# Designing an antibody Fv against an AlpA family phage regulatory protein

Target, an AlpA family phage regulatory protein from Gammaproteobacteria: MLHCSGQCERLVREADRRAITGVTRTLWWKMEREGLAPKRVRLSIHCVAWRLSDLLWWIEQRKAA
Starting binder, an antibody Fv numbered sequentially along each chain: VH: QVQLVQSGAEVKKPGSSVKVSCKASGGTFRYAAYSWVRQAPGQGLEWMGWILLGSGTTNYAQKFQGRVIITADESSNTAYMELNSLKSEDTAVYYCAKNSVKSSYLGGRIRYSFEDIWGQGTMVTVSS VL: DIVLTQTPLSLPVSLGDQASISCRSSQSLEDLLGLINLHWYLQKPGQSPKLLIYKVSNRASGVPDRFSGSGSGTDFTLKISRVEAEDLGVYFCSQSLGFRSITFGAGTKLELK

Predicted complex (target, then binder):
């Protein structure tokens, strides 16, 4: 069985991604295409997500300014 | 003070591989990235790739794609860079650099600053 | 890849002079949310590079206020108001736009006349 110690990678769907990053869907997807945001993970033909740790790292880098 | 300590100098033959380690000593860890950067004698800095701590996501410079493998072991606070199929032009000093964001309280506010710490470098010499 | 062009490649100075180093990028370094990840490093002889300025104008910890950075778009400048002996070495600009490759300028050697 897979065991997590509270540090497992979490996949984040669009609604939660928007809540976490504060970026609109249209702008975020443009940023992805331009290499300015973490790349999506395709879960299925109709389902995409992002790694929580990538999103948090992206946010951290923007804080230092 | 946080320091990055790299493994010792290596002399290698063409066609072989080298694996350089970079251990962080001291400090606490937050989200961070390890980059590997090399510098041939008398030359500038050349980025090879980075790895994000946590997710393990990597990105390699196109020049090194297929030859470089960057890994990290969070339990030992150590990053690794392996370069395969060595050529004489791979003779260089190889640096690791750790980038993270540091938070602090000042005047009742949270302040964020960029932290960028480099190892001492590892000389890799590739000669027949 | 984004190319960073530094000028001059060699900058002879006398102690106490003002020094100015330019870094020009092949494309805008501003992301779609206004972040500019253009950094400056100093490598003193026999040492590893050390961060001086991050995100255009922010001094790293312990960096004296005689160092300042400025710029936007494709054009960036590092200034040293009064050069001291400890400032001698090679200065590199660097960019880390988004999740793309990181690149460095070729370096500017600050040296005594």
């Amino acid at each position: 069985m897979l065991h997590c110690s509270g540090q497992c990678e979490r996949l984040v769907r669009e609604a939660d991604r928007r809540a976490i990053t504060g970026v609109t869907r249209t702008l975020w997807w443009k940023m992805e295409r331009e290499g300015l945001a973490p790349k999506r993970v395709r879960l299925s033909i109709h389902c995409v997500a992002w790694r929580l740790s990538d999103l948090l790292w992206w946010i951290e880098q923007r804080k230092a300014a | 003070q946080v320091q990055l300590v790299q493994s010792g100098a290596e002399v290698k033959k063409p066609g072989s591989s080298v694996k350089v380690s970079c251990k962080a000593s001291g400090g606490t860890f937050r989200y961070a990235a390890y980059s590997w950067v090399r510098q041939a004698p008398g030359q500038g800095l050349e980025w090879m790739g980075w790895i994000l701590l946590g997710s393990g996501t990597t990105n390699y410079a196109q020049k090194f794609q297929g030859r470089v493998i960057i890994t990290a072991d969070e339990s030992s606070n150590t990053a690794y860079m392996e370069l395969n199929s060595l050529k004489s032009e791979d003779t260089a000093v190889y640096y690791c650099a750790k980038n993270s964001v540091k938070s602090s309280y000042l005047g009742g506010r949270i302040r964020y600053s960029f932290e960028d710490i480099w190892g001492q470098g590892t000389m890799v010499t590739v000669s027949s | 890849d984004i190319v960073l062009t530094q000028t001059p490649l060699s900058l002879p100075v006398s102690l106490g002079d003002q020094a100015s180093i330019s870094c020009r990028s092949s494309q805008s370094l501003e992301d779609l949310l206004g972040l500019i990840n253009l950094h400056w490093y100093l490598q003193k002889p026999g040492q590893s590079p050390k961060l001086l300025i991050y995100k255009v104008s922010n001094r790293a910890s312990g960096v004296p206020d005689r160092f300042s950075g400025s710029g936007s778009g494709t054009d960036f400048t590092l200034k040293i108001s009064r050069v001291e002996a400890e400032d001698l070495g090679v200065y590199f600009c660097s960019q880390s736009l988004g999740f793309r490759s990181i690149t460095f300028g070729a370096g500017t050697k600050l040296e005594l006349k």

Every structure and every verdict on binding below is computed; none of it was measured in a laboratory.

## CDR-H1 around W57

Q: The first design changes the start at two VH positions, Y31→I + S113→E. Y31, in CDR-H1, rests against the target's S53, L56 and W57. S113, in CDR-H3, only grazes A64. What is your verdict on the pair for binding: a help, a hindrance, or neither?

A: A help, by prediction, and a clear one. Both changes carry forward into the parent, meaning the best design so far. I31 sits against L56, W57 and E60, while E113 still only grazes A64. Compact, greasy isoleucine probably suits L56 and W57, but the two changes were not separated.

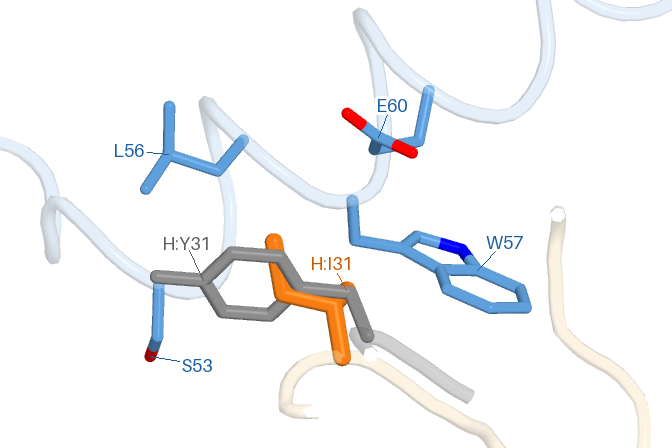
VH Y31→I beside the target's S53, L56, W57 and E60, with the old side chain in gray, the new one in orange and the target in blue. The close-ups each come from a single predicted structure, whose polar contacts are dashed; the text counts only contacts that most of the models share.

Q: The next design makes one change, VH A33→S. A33, also in CDR-H1, lies against W57. Is the swap likely to make the binder stickier toward the target?

A: No, predicted stickiness is about unchanged, and the parent stays as it was. S33 keeps the contact with W57, though S55 elsewhere in VH loses its contact with R51. Serine is only slightly larger than alanine, so a small effect is unsurprising.

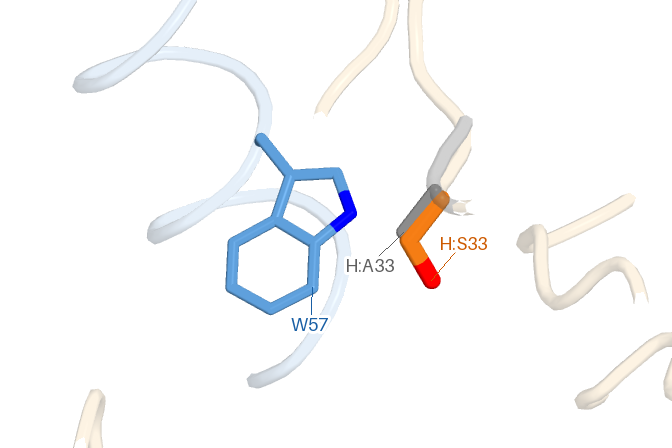
VH A33→S beside the target's W57.

## CDR-L1 and CDR-L3 around G35

Q: This design combines VL L33→R + F99→G. L33, in CDR-L1, nestles among L27, M31, W58 and R62. F99, in CDR-L3, pairs backbone to backbone with G35 and covers A37, P38, W57 and W58. Gain, loss, or neutral?

A: A predicted loss, and a large one; the parent stands. The model no longer places either new residue reliably against the target, so there are no new contacts to read. One likely factor is that glycine has no side chain to cover the two tryptophans.

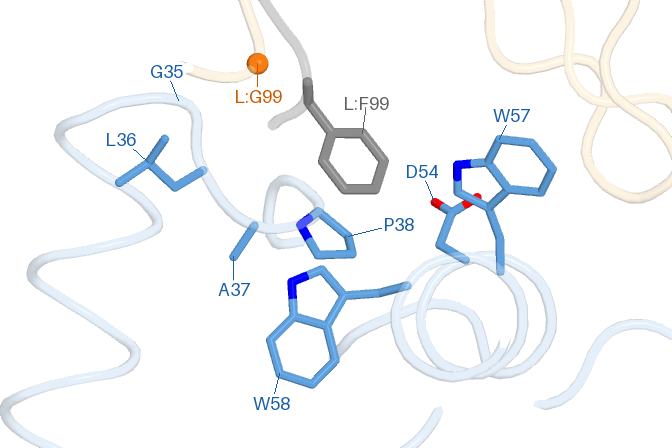
VL F99→G, laid onto the parent's pose, near the target's G35, L36, A37, P38, D54, W57 and W58.

## CDR-H1, CDR-H2 and CDR-H3 around W57

Q: Now VH I31→D + V101→F. I31 touches L56, W57 and E60; V101, in CDR-H3, touches E60 and A64. Does this leave the binder better or worse than the parent?

A: Much worse, by prediction, so neither change is kept. D31 has no steady contact with the target. F101 reaches E60 and Q61, but VH F114 and VL Y54 both lose A64, and VH N99 loses a hydrogen bond to Q61. A charged aspartate probably fits poorly beside greasy L56 and acidic E60.

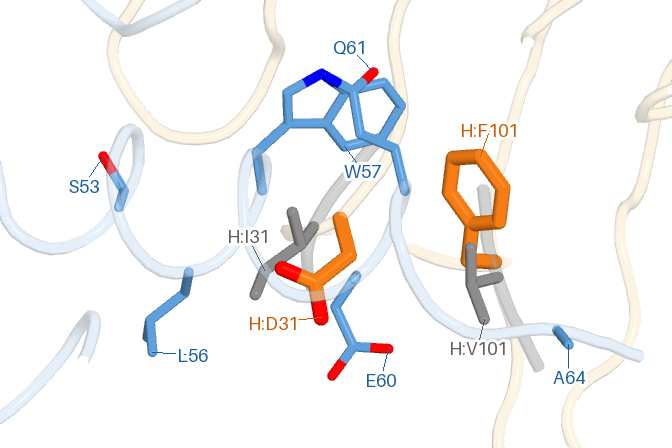
VH I31→D and V101→F near the target's S53, L56, W57, E60, Q61 and A64.

Q: The next pair spans both chains: VH L52→I + VL S96→G. L52, in CDR-H2, sits against W57. S96, in CDR-L3, has no steady contact with the target. A help, a hindrance, or neither?

A: A help, the model predicts, and a clear one; both changes join the parent. I52 still rests on W57, and G96 still makes no steady contact. VH T57 gains contact with D54, while the backbone of VH S55 loses a hydrogen bond to S53. These small shifts don't explain the gain.

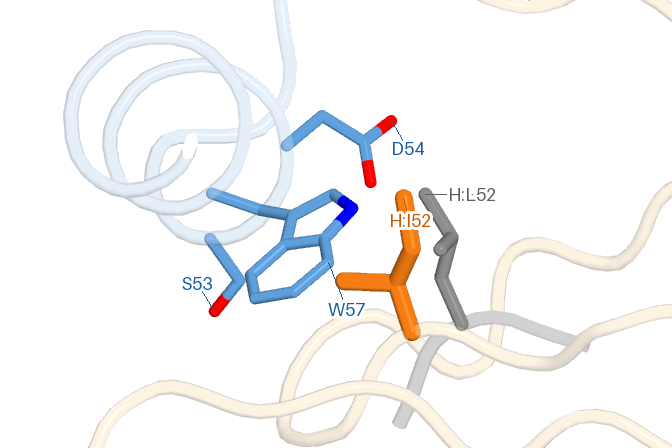
VH L52→I near the target's S53, D54 and W57.

Q: Here is a single change, VH N99→R. In the parent N99, in CDR-H3, lies against W57. Is the binder likely to become stickier?

A: Yes, it is predicted to be clearly stickier, and R99 is carried forward. Because the change was made alone, the gain belongs to it. The listed contact is the same, W57, so the contacts say little about why. Arginine's longer side chain may cover more of the tryptophan.

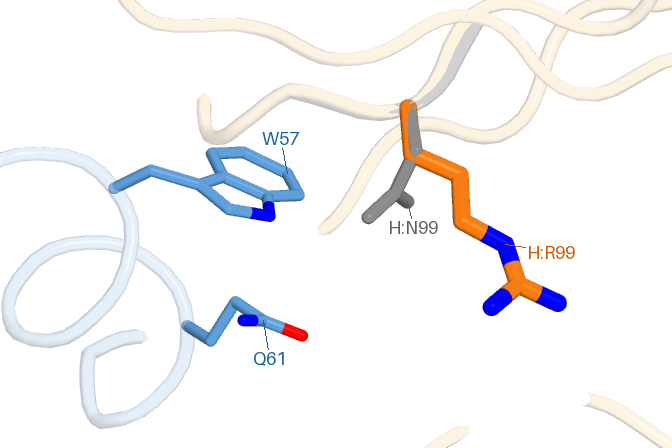
VH N99→R near the target's W57 and Q61.

## CDR-L1, CDR-L2 and CDR-L3 around L36 and R62

Q: Consider VH F114→R + VL G98→I. F114, in CDR-H3, just grazes A64; G98, in CDR-L3, lightly meets G35, L36 and Q61. Gain, loss, or neutral?

A: Loss, and a large one by prediction; the parent is unchanged. R114 still only grazes A64. I98 now rests against W58 and Q61, but its neighbor F99 loses the backbone pairing with G35. Isoleucine's bulk may disturb a loop that had glycine there.

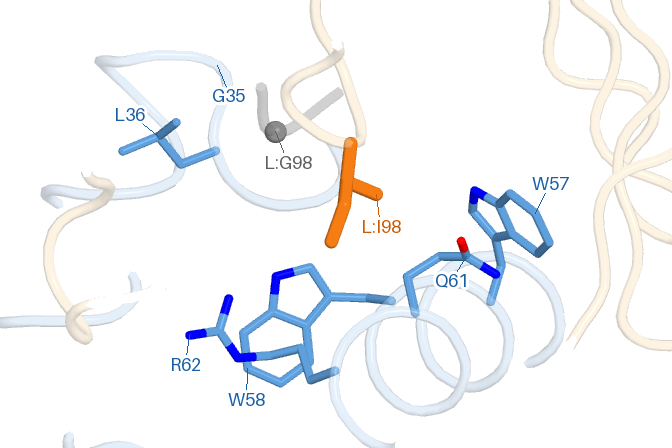
VL G98→I near the target's G35, L36, W57, W58, Q61 and R62.

Q: Two VL changes come next, L35→Y + L97→D. L35, in CDR-L1, rests on R62, and L97, in CDR-L3, rests on L36. Better or worse than the parent?

A: Far worse, according to the predictions, and the parent stays. Y35 keeps R62, but D97 leaves L36 and only grazes Q61. F99 again loses its pairing with G35, and L33 loses R62. Charged aspartate is probably a poor substitute for leucine against greasy L36.

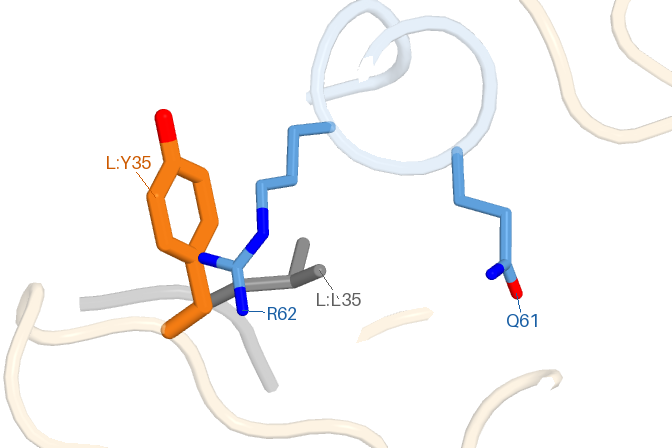
VL L35→Y near the target's Q61 and R62.

Q: What is your verdict on VL K55→V + F99→Y? The side chain of K55, in CDR-L2, hydrogen-bonds to the backbone of Q61 and A64 and lies along A64 and A65. F99 pairs with G35 and covers A37, P38, W57 and W58.

A: A hindrance, predicted to be large; neither change is kept. V55 touches only A65, since valine's side chain cannot hydrogen-bond. Y99 keeps A37, P38 and W58 and bonds to the backbone of D54, but loses W57 and the pairing with G35. The model does not say which change costs more.

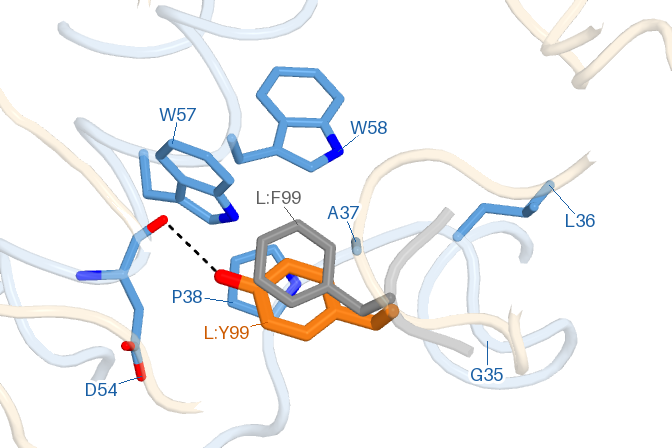
VL F99→Y near the target's G35, L36, A37, P38, D54, W57 and W58.

Q: Is VL L35→R + R100→Y likely to make the binder stickier? L35 rests on R62. R100, in CDR-L3, sits against G35, and its side chain hydrogen-bonds to the backbone of E34.

A: No, it is predicted to be far less sticky, so the parent holds. Y100 moves to P38 and K39, bonding to the backbone of K39 instead of E34. R35 ends up close to R62, and two positive charges probably repel each other.

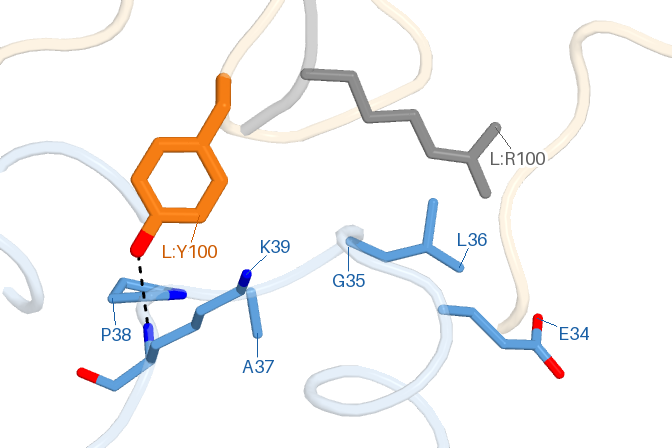
VL R100→Y near the target's E34, G35, L36, A37, P38 and K39.

Q: The next design is VL D31→N + N58→F. D31, in CDR-L1, touches L36 and forms a salt bridge with R62. N58, in CDR-L2, only grazes A65. Gain, loss, or neutral?

A: A large loss, as predicted, and the parent remains. N31 keeps L36, and F58 settles against A65. Asparagine carries no charge, however, so the salt bridge with R62 is gone, which probably contributes.

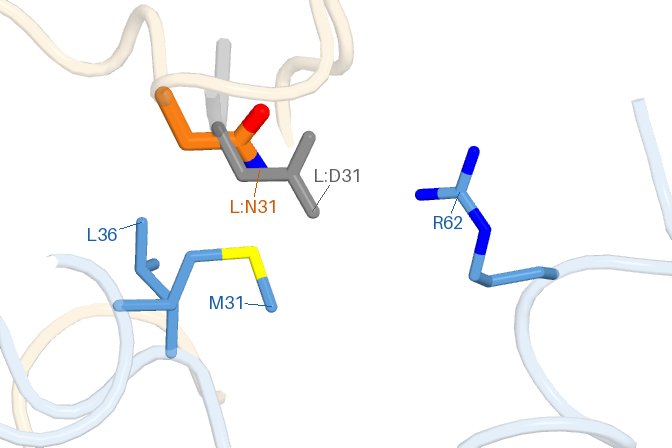
VL D31→N near the target's M31, L36 and R62.

## Both chains, from D54 to A65

Q: Does VH T57→Y + VL F99→I leave the binder better or worse than the parent? T57, in CDR-H2, touches and hydrogen-bonds to D54. F99 holds G35, A37, P38, W57 and W58.

A: Much worse, by prediction; both changes are dropped. Y57 merely grazes D54. I99 keeps the backbone pairing with G35 but now sits against G35 and K39, away from both tryptophans. Isoleucine lacks the aromatic ring that probably suits them. A new salt bridge between VH R30 and E60 does not rescue the design.

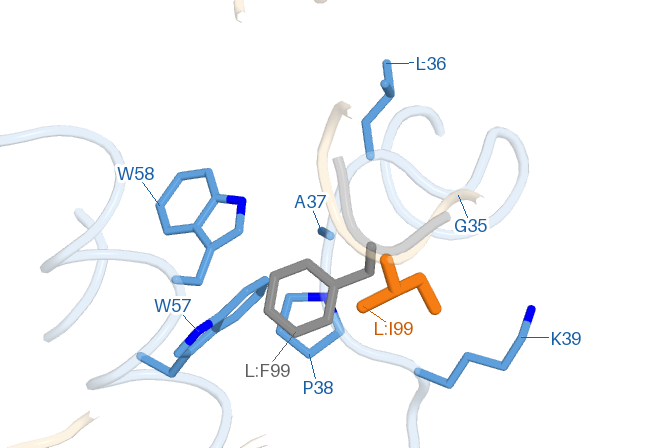
VL F99→I near the target's G35, L36, A37, P38, K39, W57 and W58.

Q: Now VH Y112→A + VL G98→A. Y112, in CDR-H3, rests on K63 and A64, while G98 lightly meets G35, L36 and Q61. A help, a hindrance, or neither?

A: A hindrance, and a large one in the model's view; the parent stands. A112 keeps K63 but loses A64, and A98 only grazes W58 and Q61. Alanine is much smaller than tyrosine and probably covers less of the target.

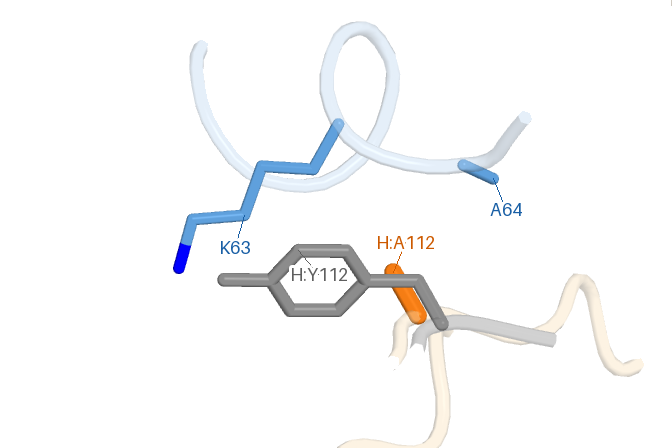
VH Y112→A near the target's K63 and A64.

Q: VH A33→S returns, this time on a parent that carries I52, R99 and VL G96. A33 still lies against W57. Is serine likely to make this binder stickier?

A: No, predicted binding is again about the same, and A33 stays. S33 keeps W57, and no other contact changes. The extra hydroxyl appears to be tolerated without being useful.

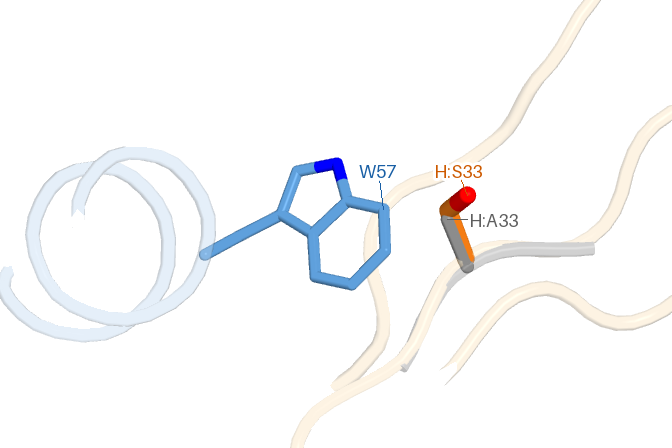
VH A33→S, on the later parent, beside the target's W57.

Q: Gain, loss, or neutral: VH I31→F + VL Y54→F? I31 touches L56, W57 and E60, and Y54, a framework residue, rests on A64.

A: Loss, predicted to be large, so the parent is kept. F31 holds only L56, while F54 covers A64 and A65. Phenylalanine is as greasy as isoleucine, so size or shape may matter at position 31. Several new VH contacts with A64 and A65 don't offset the loss.

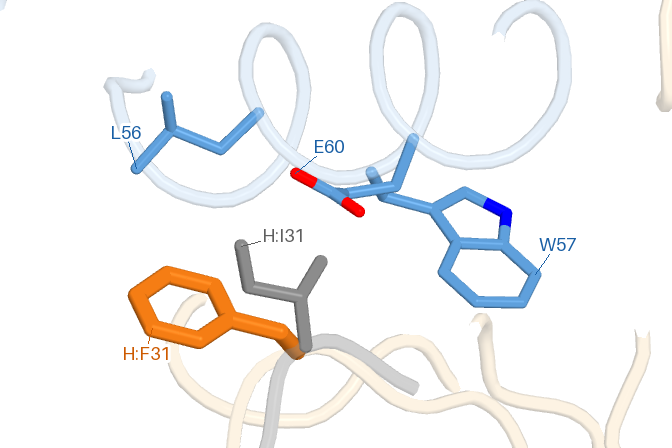
VH I31→F near the target's L56, W57 and E60.

Q: Does VH I31→H + I52→Y bind better or worse than the parent? I31 touches L56, W57 and E60; I52 rests on W57.

A: Far worse, the model predicts, and neither change is kept. H31 only grazes W57. Y52 touches S53 and W57, and its side chain bonds to the backbone of S53, yet R99 loses W57 and T57 loses D54. Polar histidine is probably a weaker match for L56 and W57.

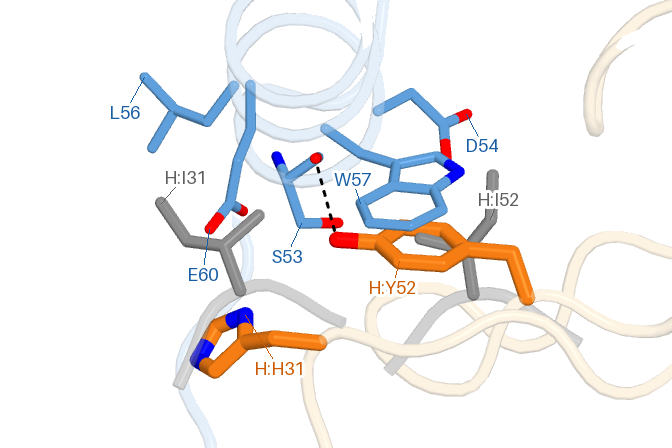
VH I31→H and I52→Y near the target's S53, D54, L56, W57 and E60.

The best design is therefore the start plus VH Y31→I, S113→E, L52→I and N99→R, and VL S96→G. It is predicted to bind far better than the start.

Final design: VH: QVQLVQSGAEVKKPGSSVKVSCKASGGTFRIAAYSWVRQAPGQGLEWMGWIILGSGTTNYAQKFQGRVIITADESSNTAYMELNSLKSEDTAVYYCAKRSVKSSYLGGRIRYEFEDIWGQGTMVTVSS VL: DIVLTQTPLSLPVSLGDQASISCRSSQSLEDLLGLINLHWYLQKPGQSPKLLIYKVSNRASGVPDRFSGSGSGTDFTLKISRVEAEDLGVYFCSQGLGFRSITFGAGTKLELK

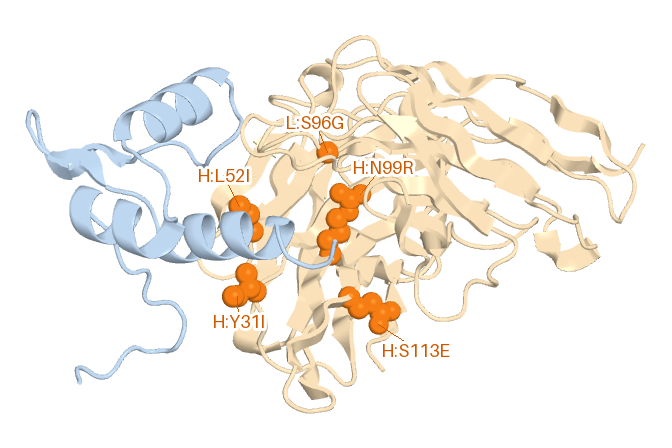
The whole final complex, with the target in pale blue, the binder in pale orange and the changed side chains as orange spheres.

## What this target wants from a binder

On the VH side, the predictions favor a compact, greasy surface around W57. Isoleucine does well at 31, where aspartate, phenylalanine and histidine all came with large losses, and at 52, where tyrosine did too. Position 33 accepts alanine or serine. Arginine at 99 is the one gain isolated to a single change. Threonine at 57, bonded to D54, and tyrosine at 112, against K63 and A64, look worth keeping.

On the VL side, F99 looks central: an aromatic ring over W57 and W58, with its backbone paired to G35. Glycine, tyrosine and isoleucine there all came with large losses. The predictions also favor leucines at 33, 35 and 97, a negative charge at 31 facing R62, lysine at 55 and arginine at 100 for the target's backbone, and glycine at 98.

What to avoid is charge against L56, W57 or L36, positive charge beside R62, and bulk in the tight part of CDR-L3. One doubt covers most of this: every large loss came from a pair of changes, so the blame at any single position remains an inference.